The starting design was a 121-residue nanobody (VHH) directed at a MerR family transcriptional regulator from an Alphaproteobacteria bacterium. All structures and binding effects described here were computed, not measured. Residues are numbered sequentially along each chain, not by an antibody scheme.

Target sequence: MIAFDELMRRFAELNAAELSRWVENRWVVPETATEEGGERWVFHEVDVARVELILDIRREFAVDDEALSLVLSLLDQVYSLRRQMRRLCDALEQQPPEIRDAIRRALPPASRET

Starting design: EVQLVESGGGLVQPGGSLRLSCAASGSTSGINYMAWYRQAPGKGRELVAGIETPGYIDYADSVKGRFTISRDNAKNTLYLQMNSLRPEDTAVYYCAFAELNDDVFIEKYYWGQGTLVTVSS

Predicted structure:
């Protein structure tokens, strides 16, 4: 985990006003720690990856903030659904073979599976 | 083909820390999901933590705040930092690499052989 200033040093194209705006827009959601001197943002590995993602999108597509907000919302929904499906598949794999086979027979075959 | 070798397991007292490593060898082209699973005696294998490219991380609720998953792309190595360990964390920990595609269901996970973590006083 890293502090606000260290994050800005890691990414040369990032500035304080911009990062603060992203946190205010909830595009990046760091942990708030209460330490001596007041509240501070703490950025974990997931938050650093989020900052990098935002920078990559902006660099590749030259989008404005409104479009960026939409893209991030859609990406978050897609990956949330992927996580939910993965958790379901993991739970299914823990079932006895009879139950797994019955469920597979009830589903359409995957066109890529052989 | 991907081959995975876990290390870093051992015996530790409650409240202690361990760092697990998973070194990948072979072709990792197409791998976009890396995870740690664990299996306690008499129980099913469960997800502990996973990283999906481009940086979406998932933690089991029971380890959130205590465990940290990370990777080193240059070394093709996945890590699990385990802090504040509890007796219920006792399990064999498995590293898994996979290619997740748009269908969400992947055909092939690559698994390591596992490393034992025992948390006991």
């Amino acid at each position: 985990m890293i502090a606000f200033d260290e994050l800005m040093r890691r990414f040369a194209e990032l500035n304080a006003a911009e990062l603060s705006r992203w946190v205010e827009n909830r595009w990046v959601v760091p942990e708030t720690a209460t330490e001596e001197g007041g509240e501070r943002w703490v950025f974990h590995e997931v938050d650093v990856a989020r900052v990098e993602l935002i920078l990559d999108i902006r660099r590749e597509f030259a989008v404005d903030d409104e479009a960026l907000s939409l893209v991030l919302s859609l990406l978050d929904q897609v990956y949330s659904l992927r996580r939910q499906m993965r958790r379901l598949c993991d739970a299914l794999e823990q079932q006895p073979p009879e139950i797994r086979d019955a469920i597979r027979r009830a589903l359409p075959p995957a066109s890529r599976e052989t | 083909e991907v081959q995975l070798v876990e290390s870093g397991g051992g015996l530790v007292q409650p409240g202690g820390s361990l760092r697990l490593s998973c070194a990948a060898s072979g072709s990792t082209s197409g791998i976009n999901y890396m995870a740690w699973y664990r299996q306690a005696p008499g129980k099913g294998r469960e997800l502990v933590a996973g990283i999906e490219t481009p940086g979406y991380i998932d933690y089991a609720d029971s380890v959130k705040g205590r465990f940290t998953i990370s990777r080193d792309n240059a070394k093709n190595t996945l890590y699990l930092q385990m802090n504040s360990l509890r007796p219920e964390d006792t399990a064999v920990y498995y590293c898994a690499f996979a290619e997740l595609n748009d269908d969400v269901f992947i055909e092939k996970y690559y698994w390591g052989q596992g490393t034992l973590v025992t948390v006991s006083s």

The nanobody sat against a helical, arginine-rich surface. In CDR2, E52 formed salt bridges with target R82 and R86, and D58 formed one with target R87. Between them, P54 and Y56 rested on target L53 and Y79, Y56 hydrogen-bonded to target R50 and D76, and I57 met target V46. Y33 of CDR1 lay against target R86, while V104 and F105 of CDR3 together covered target M85 and C89.

## Step 1: D58Y

The D58Y variant, built from the starting design, was predicted to be a much weaker binder. D58 had leaned on target R83 and paired with R87. Tyrosine removed the negative charge and added bulk, probably breaking that pairing, and the variant could not be placed reliably. The starting sequence remained the working design.

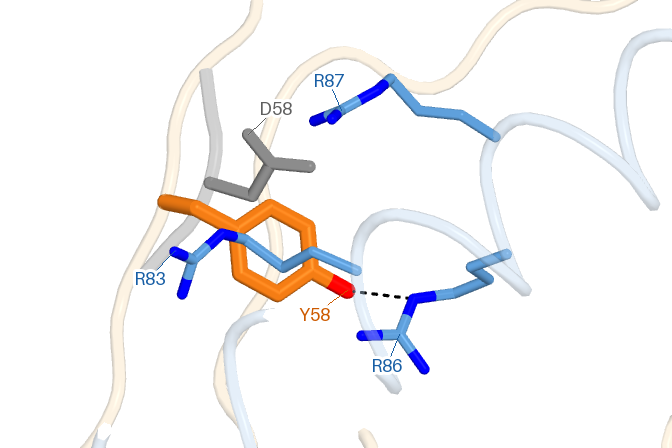
D58Y beside target R83, R86 and R87, with the old side chain gray, the new one orange and target residues blue. The close-ups each come from a single predicted structure, whose polar contacts are dashed; a bond that most other predictions lack is treated as absent in the text.

## Step 2: P54L/V104G/F105I

Introducing P54L/V104G/F105I raised predicted affinity, and this variant became the working design. L54 kept the contacts with target L53 and Y79, and I105 those with target M85 and C89. G104 gave up valine's contact with M85 but made a backbone hydrogen bond to target R86, while binder D102 gained one to target R82.

In exchange, binder E52 and L100 stopped resting on target R82 and R86, respectively, and binder T53 lost its backbone bond to target Y79. Glycine's flexibility may have let CDR3 settle more favorably, though no swap was tested separately.

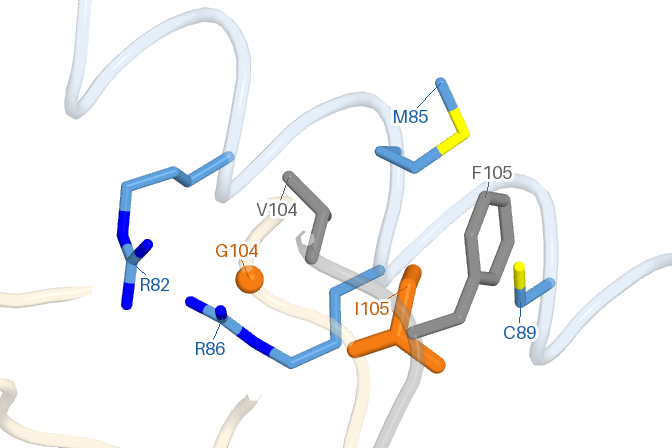
F105I and V104G with target R82, M85, R86 and C89.

## Step 3: Y56S/G104Y/I105Y

With Y56S/G104Y/I105Y introduced, predicted affinity fell sharply, and the swaps were dropped. Y56 had lain against target L75, D76 and Y79, hydrogen-bonding to both the side chain and backbone of D76. Serine was probably too short to do this, and the new tyrosines may have crowded CDR3. No dependable structure emerged to check either idea.

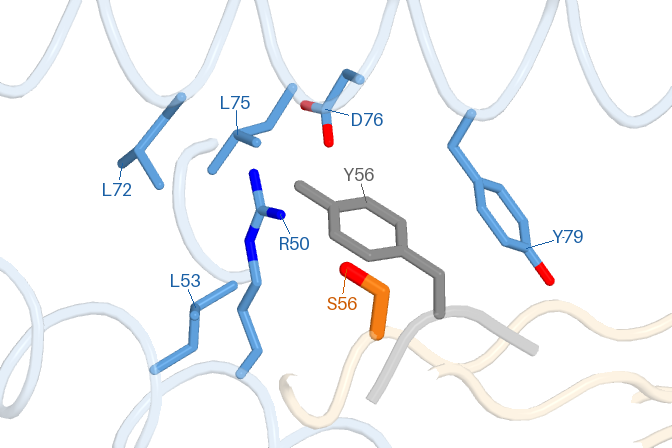
Y56S with target L75, D76, Y79 and their neighbors.

## Step 4: G104R

The G104R swap greatly decreased computed affinity and was not kept. G104 had bonded to target R86 through its backbone, whereas the variant had no clear binding position. Arginine plausibly restricted the loop's shape while bringing positive charge toward an already positive surface.

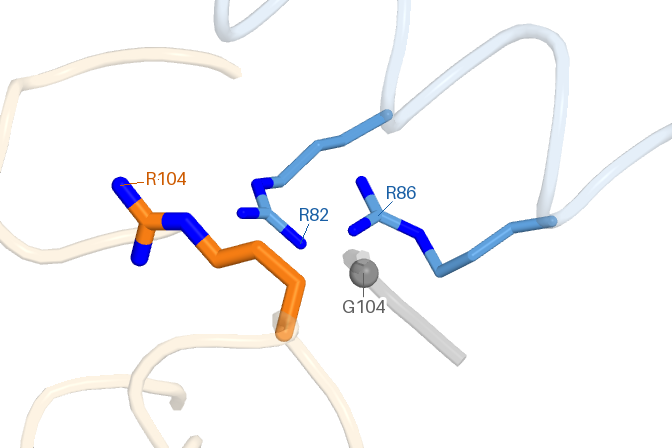
G104R near target R82 and R86.

## Step 5: Y56Q/G104T/I105D

Built from the working design, Y56Q/G104T/I105D was modelled as a far weaker binder and set aside. Its placement was uncertain, but each swap had a plausible cost. Glutamine lacked the ring that met target L75 and Y79, branched threonine limited backbone freedom, and aspartate put a charge where isoleucine had covered the target's nonpolar M85 and C89.

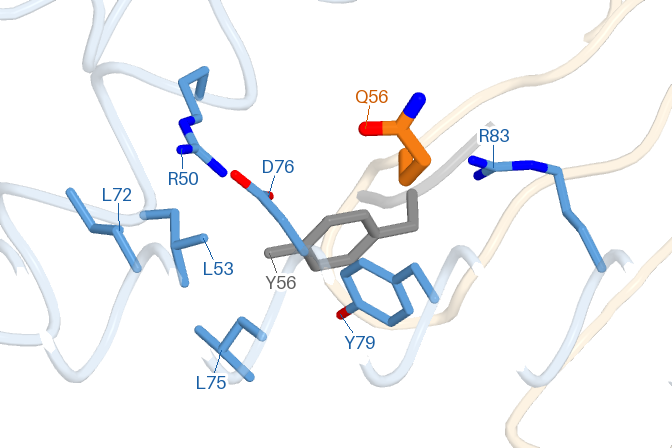
Y56Q among target residues including L75, D76 and Y79.

## Step 6: D58Q/G104R/I105W

Introducing D58Q/G104R/I105W lowered expected affinity steeply, leaving the working design unchanged. The complex could not be modelled with confidence. Neutral glutamine could not replace the salt bridge to target R87, and G104R had already been damaging alone, so the result said little about tryptophan's fit against target M85 and C89.

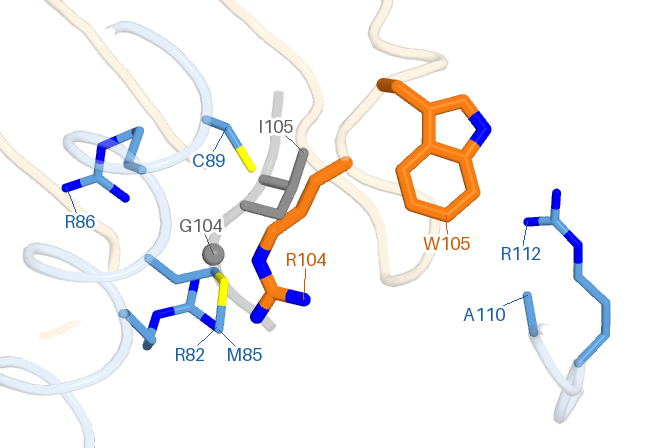
I105W and G104R laid onto the earlier design's pose, near target R82, M85, R86 and C89.

## Step 7: Y33T/Y56L/D102E

With Y33T/Y56L/D102E in place, computed affinity dropped heavily, and the variant was discarded. The swaps removed the rings lying on target R86 and Y79, along with the Y56 hydroxyl available to target D76. D102 had bound target R82 through its backbone, which glutamate could in principle also do. The lost tyrosines were thus the likelier causes, though no reliable structure confirmed this.

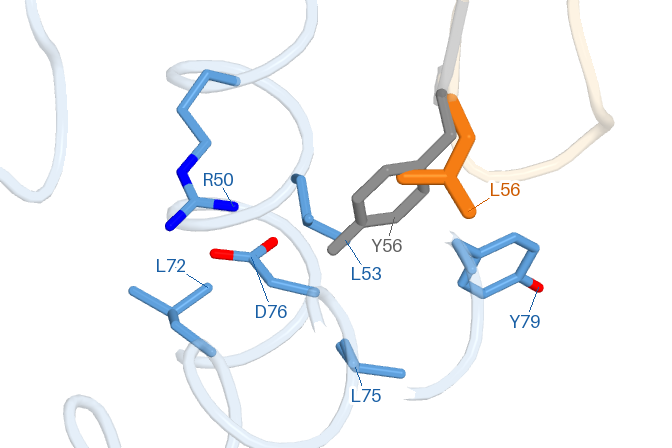
Y56L laid onto the earlier design's pose, near target L75, D76 and Y79.

## Step 8: Y33L/I106V/K108E

The Y33L/I106V/K108E change decreased predicted affinity and was not carried forward. Y33 and I106 had both pressed against target R86, which the shorter L33 and V106 only grazed. Binder position 108 made no consistent contact with either charge. Reduced cover of R86 offered the simplest explanation, although an indirect effect of the charge reversal remained possible.

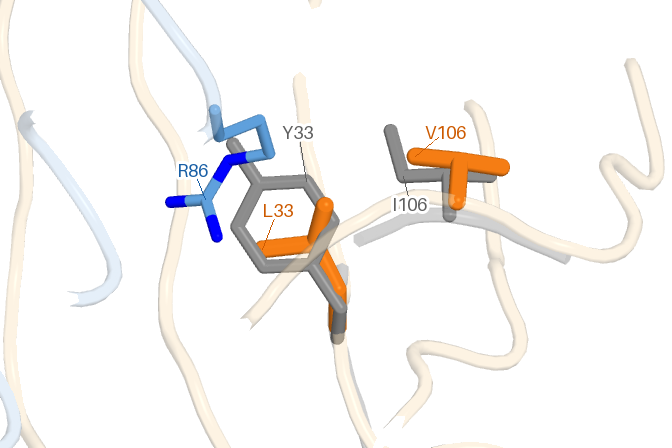
Y33L and I106V at target R86, with the old binder laid onto the new pose.

## Step 9: Y56F/D58Y/D102E

The Y56F/D58Y/D102E variant was predicted to bind much more weakly than the working design, which was retained. No trustworthy arrangement was found. Phenylalanine preserved the ring but had no hydroxyl to offer target D76. Because D58Y, which removed the partner of target R87, had been costly alone, the value of that hydroxyl stayed unresolved.

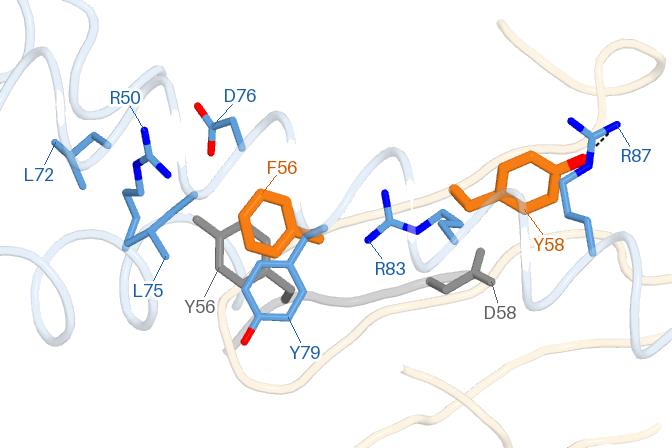
Y56F and D58Y with target residues including D76, Y79, R83 and R87.

## Step 10: I57M

Introducing I57M raised modelled affinity, and the swap joined the working design. Isoleucine had touched target V46, whereas methionine reached both V46 and E45. Its longer, unbranched chain probably lay better along that helix, where even glutamate offers a nonpolar stretch of side chain. Binder L100 also regained contact with target R86.

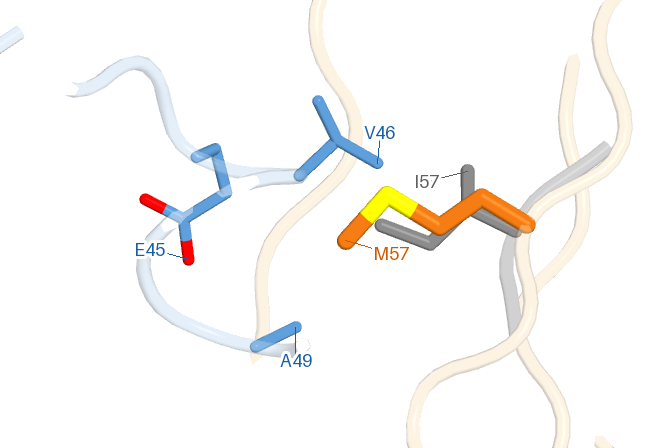
I57M beside target E45, V46 and A49.

## Step 11: L54Y/Y56I/I105E

With L54Y/Y56I/I105E introduced, expected affinity fell steeply, and none of the swaps was kept. L54 and Y56 had shared the surface around target L53 and Y79. Tyrosine may have been too large at 54, isoleucine had no polar group for target D76, and glutamate seemed ill suited to target M85 and C89. The variant's position was too uncertain to confirm any of this.

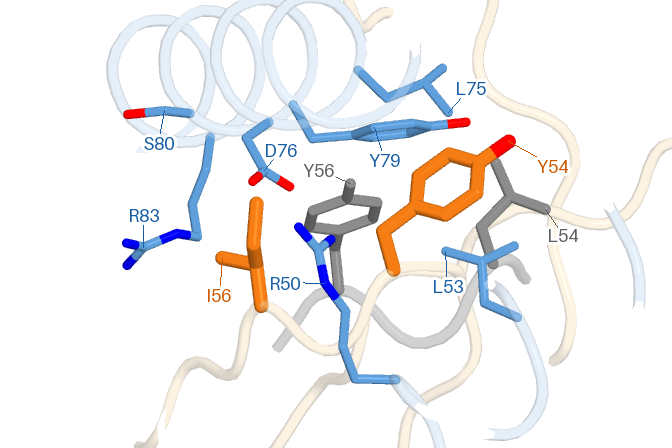
Y56I and L54Y around target L53, L75, D76 and Y79.

## Step 12: D58S/D102I/G104P

The D58S/D102I/G104P change sharply decreased computed affinity and was rejected. No convincing complex emerged. Serine removed the charge facing target R87, while the other swaps altered residues whose backbones had bonded to target R82 and R86. Proline, rigid and lacking an amide hydrogen, may have distorted that part of CDR3.

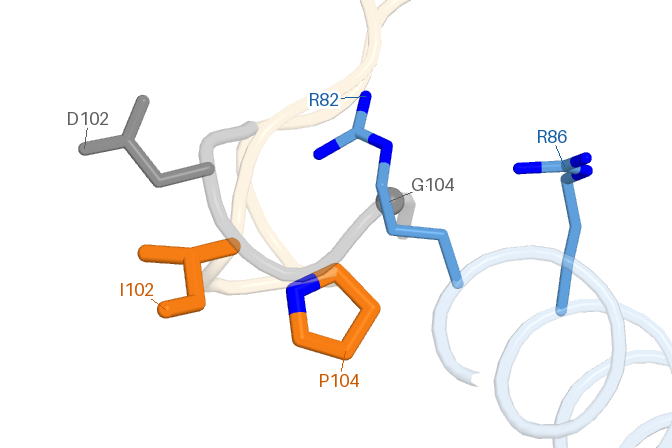
G104P and D102I laid onto the earlier design's pose, beside target R82 and R86.

## Step 13: E52D/D58W/D103L

E52D/D58W/D103L gave a far weaker predicted binder, so the working design stood. E52 had bridged target R82 and R86, a span the shorter aspartate might not manage, and tryptophan could not form a salt bridge with target R87. D103 had only brushed target R82 and M85. Disrupted charge pairing was the likely cause, though the binding geometry was unresolved.

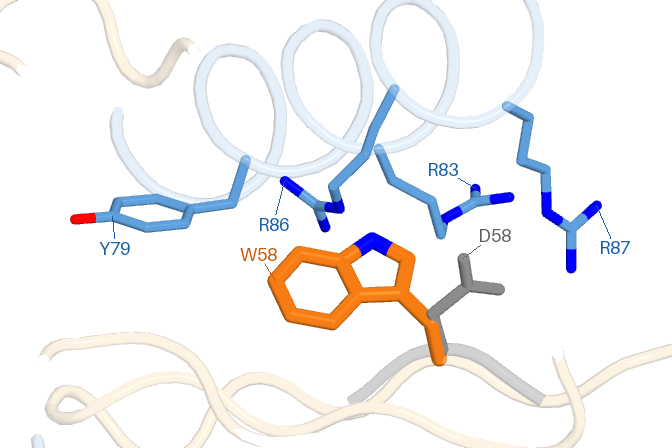
D58W laid onto the earlier design's pose, with target Y79, R83, R86 and R87.

## Step 14: D58F

Introducing D58F alone greatly lowered predicted affinity, and it was not adopted. The contacts with target R83 and R87 gave way to an ill-defined complex. Aromatic rings can stack on arginine, but here a ring appeared to be no substitute for a small acid.

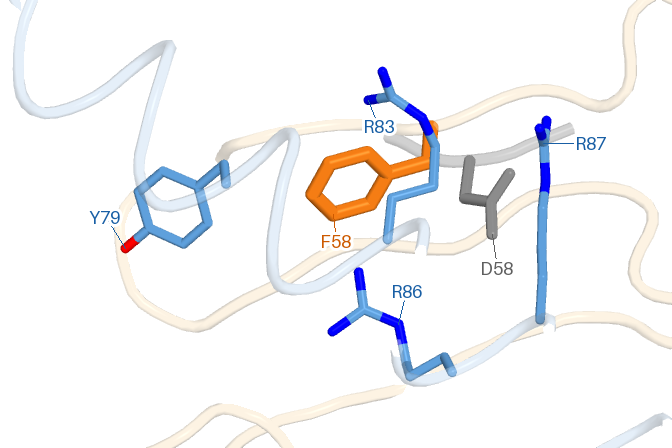
D58F near target Y79, R83, R86 and R87.

## Step 15: Y33M/M34K/D103W

With Y33M/M34K/D103W introduced, modelled affinity rose, and all three swaps entered the working design. M33 stayed against target R86, perhaps because methionine reaches farther than the leucine of step 8. K34 made no lasting contact, and W103, like the aspartate before it, only skimmed target R82 and M85. Binder L100 lost contact with target R86, and framework K64 came near the similarly charged target R87. These contacts did not explain the gain.

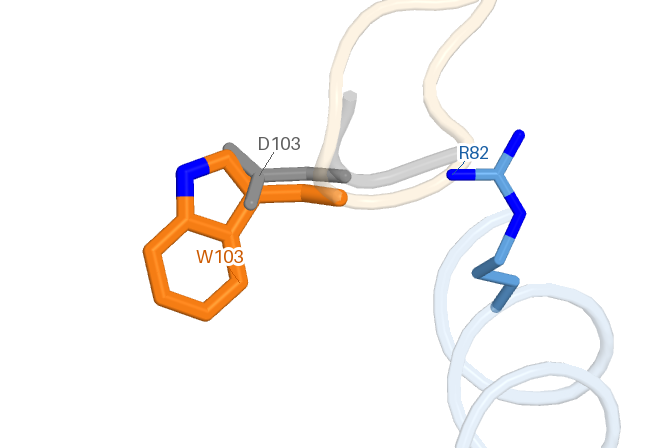
D103W beside target R82.

## Step 16: L54P/D58F/N101V

The L54P/D58F/N101V change cut expected affinity severely and was dropped. The variant had no dependable placement. Proline at 54 had reached target L53 and Y79 in the starting design, and N101 had used its backbone to bind target R82. D58F, already harmful alone, may have been enough to cause the loss.

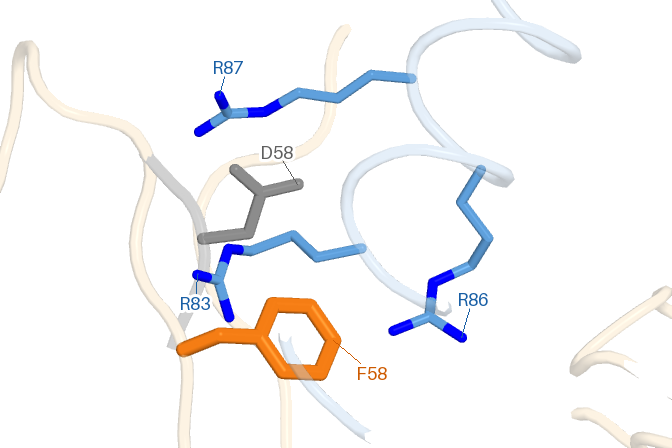
D58F with target R83, R86 and R87.

## Step 17: G55F

The G55F variant was computed to be a much weaker binder than the working design and was not kept. Glycine had scarcely reached target A49, whereas phenylalanine lay against target V46, A49 and L53. Binder T53 and L100 also gained contacts with target Y79 and R86, respectively. However, binder L54 came away from target L53 and Y79, and binder Y56 from L53. The new ring apparently displaced neighbors whose contacts were worth more.

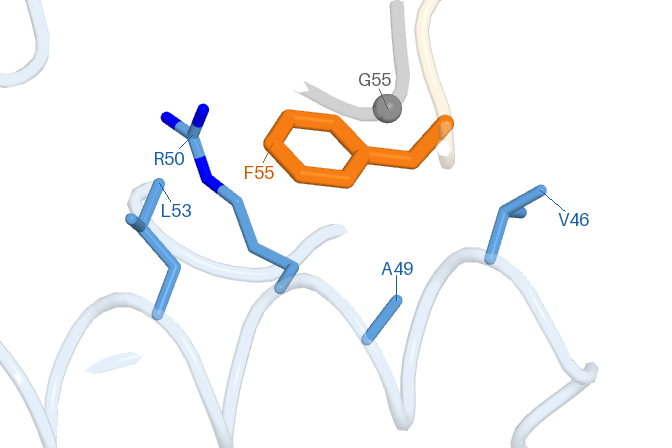
G55F among target V46, A49, R50 and L53.

## Step 18: D58W

Introducing D58W lowered predicted affinity drastically, and the working design was retained. Without the aspartate that had met target R83 and R87, the nanobody again had no well-defined position. As with tyrosine and phenylalanine, lost charge, added bulk or both could have been responsible.

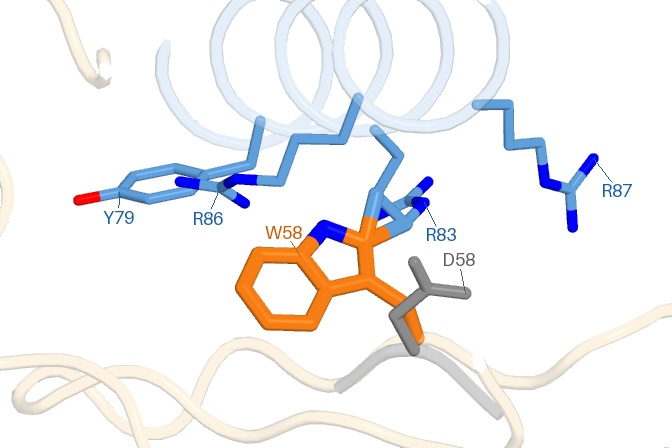
D58W beside target Y79, R83, R86 and R87.

## The final design and the target's preferences

The best design came from step 15 and carried Y33M/M34K/P54L/I57M/D103W/V104G/F105I. It was predicted to bind far better than the start, with a confidently modelled interface.

Final design: EVQLVESGGGLVQPGGSLRLSCAASGSTSGINMKAWYRQAPGKGRELVAGIETLGYMDYADSVKGRFTISRDNAKNTLYLQMNSLRPEDTAVYYCAFAELNDWGIIEKYYWGQGTLVTVSS

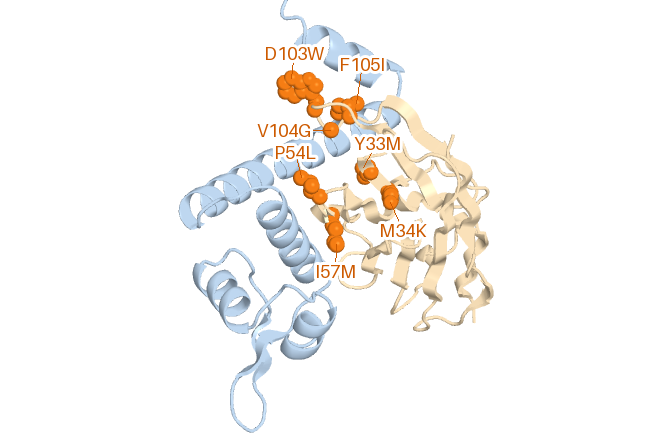
The whole final complex, with the target pale blue, the binder pale orange and side chains that differ from the start as orange spheres.

The predictions favored acids facing the target's arginines: binder E52 against R82 and R86, and especially D58 against R87. Every replacement of D58 fared badly, although only aromatic ones were tested alone. The rest of CDR2 did best with leucine at 54 on target L53 and Y79, glycine at 55, tyrosine at 56 bonding to target D76, and methionine at 57 along target E45 and V46. I57M was the only gain traced to a single swap, and the case for Y56 rested on its contacts and on combined swaps.

In the other loops, the predictions favored a flexible G104, backbone hydrogen bonds to target R82 and R86, nonpolar I105 over target M85 and C89, and side chains at 33 and 106 long enough to rest on target R86. They argued against rings at binder positions 55 and 58 and arginine at 104 and, less directly, against replacing Y56 or putting an acid at 105.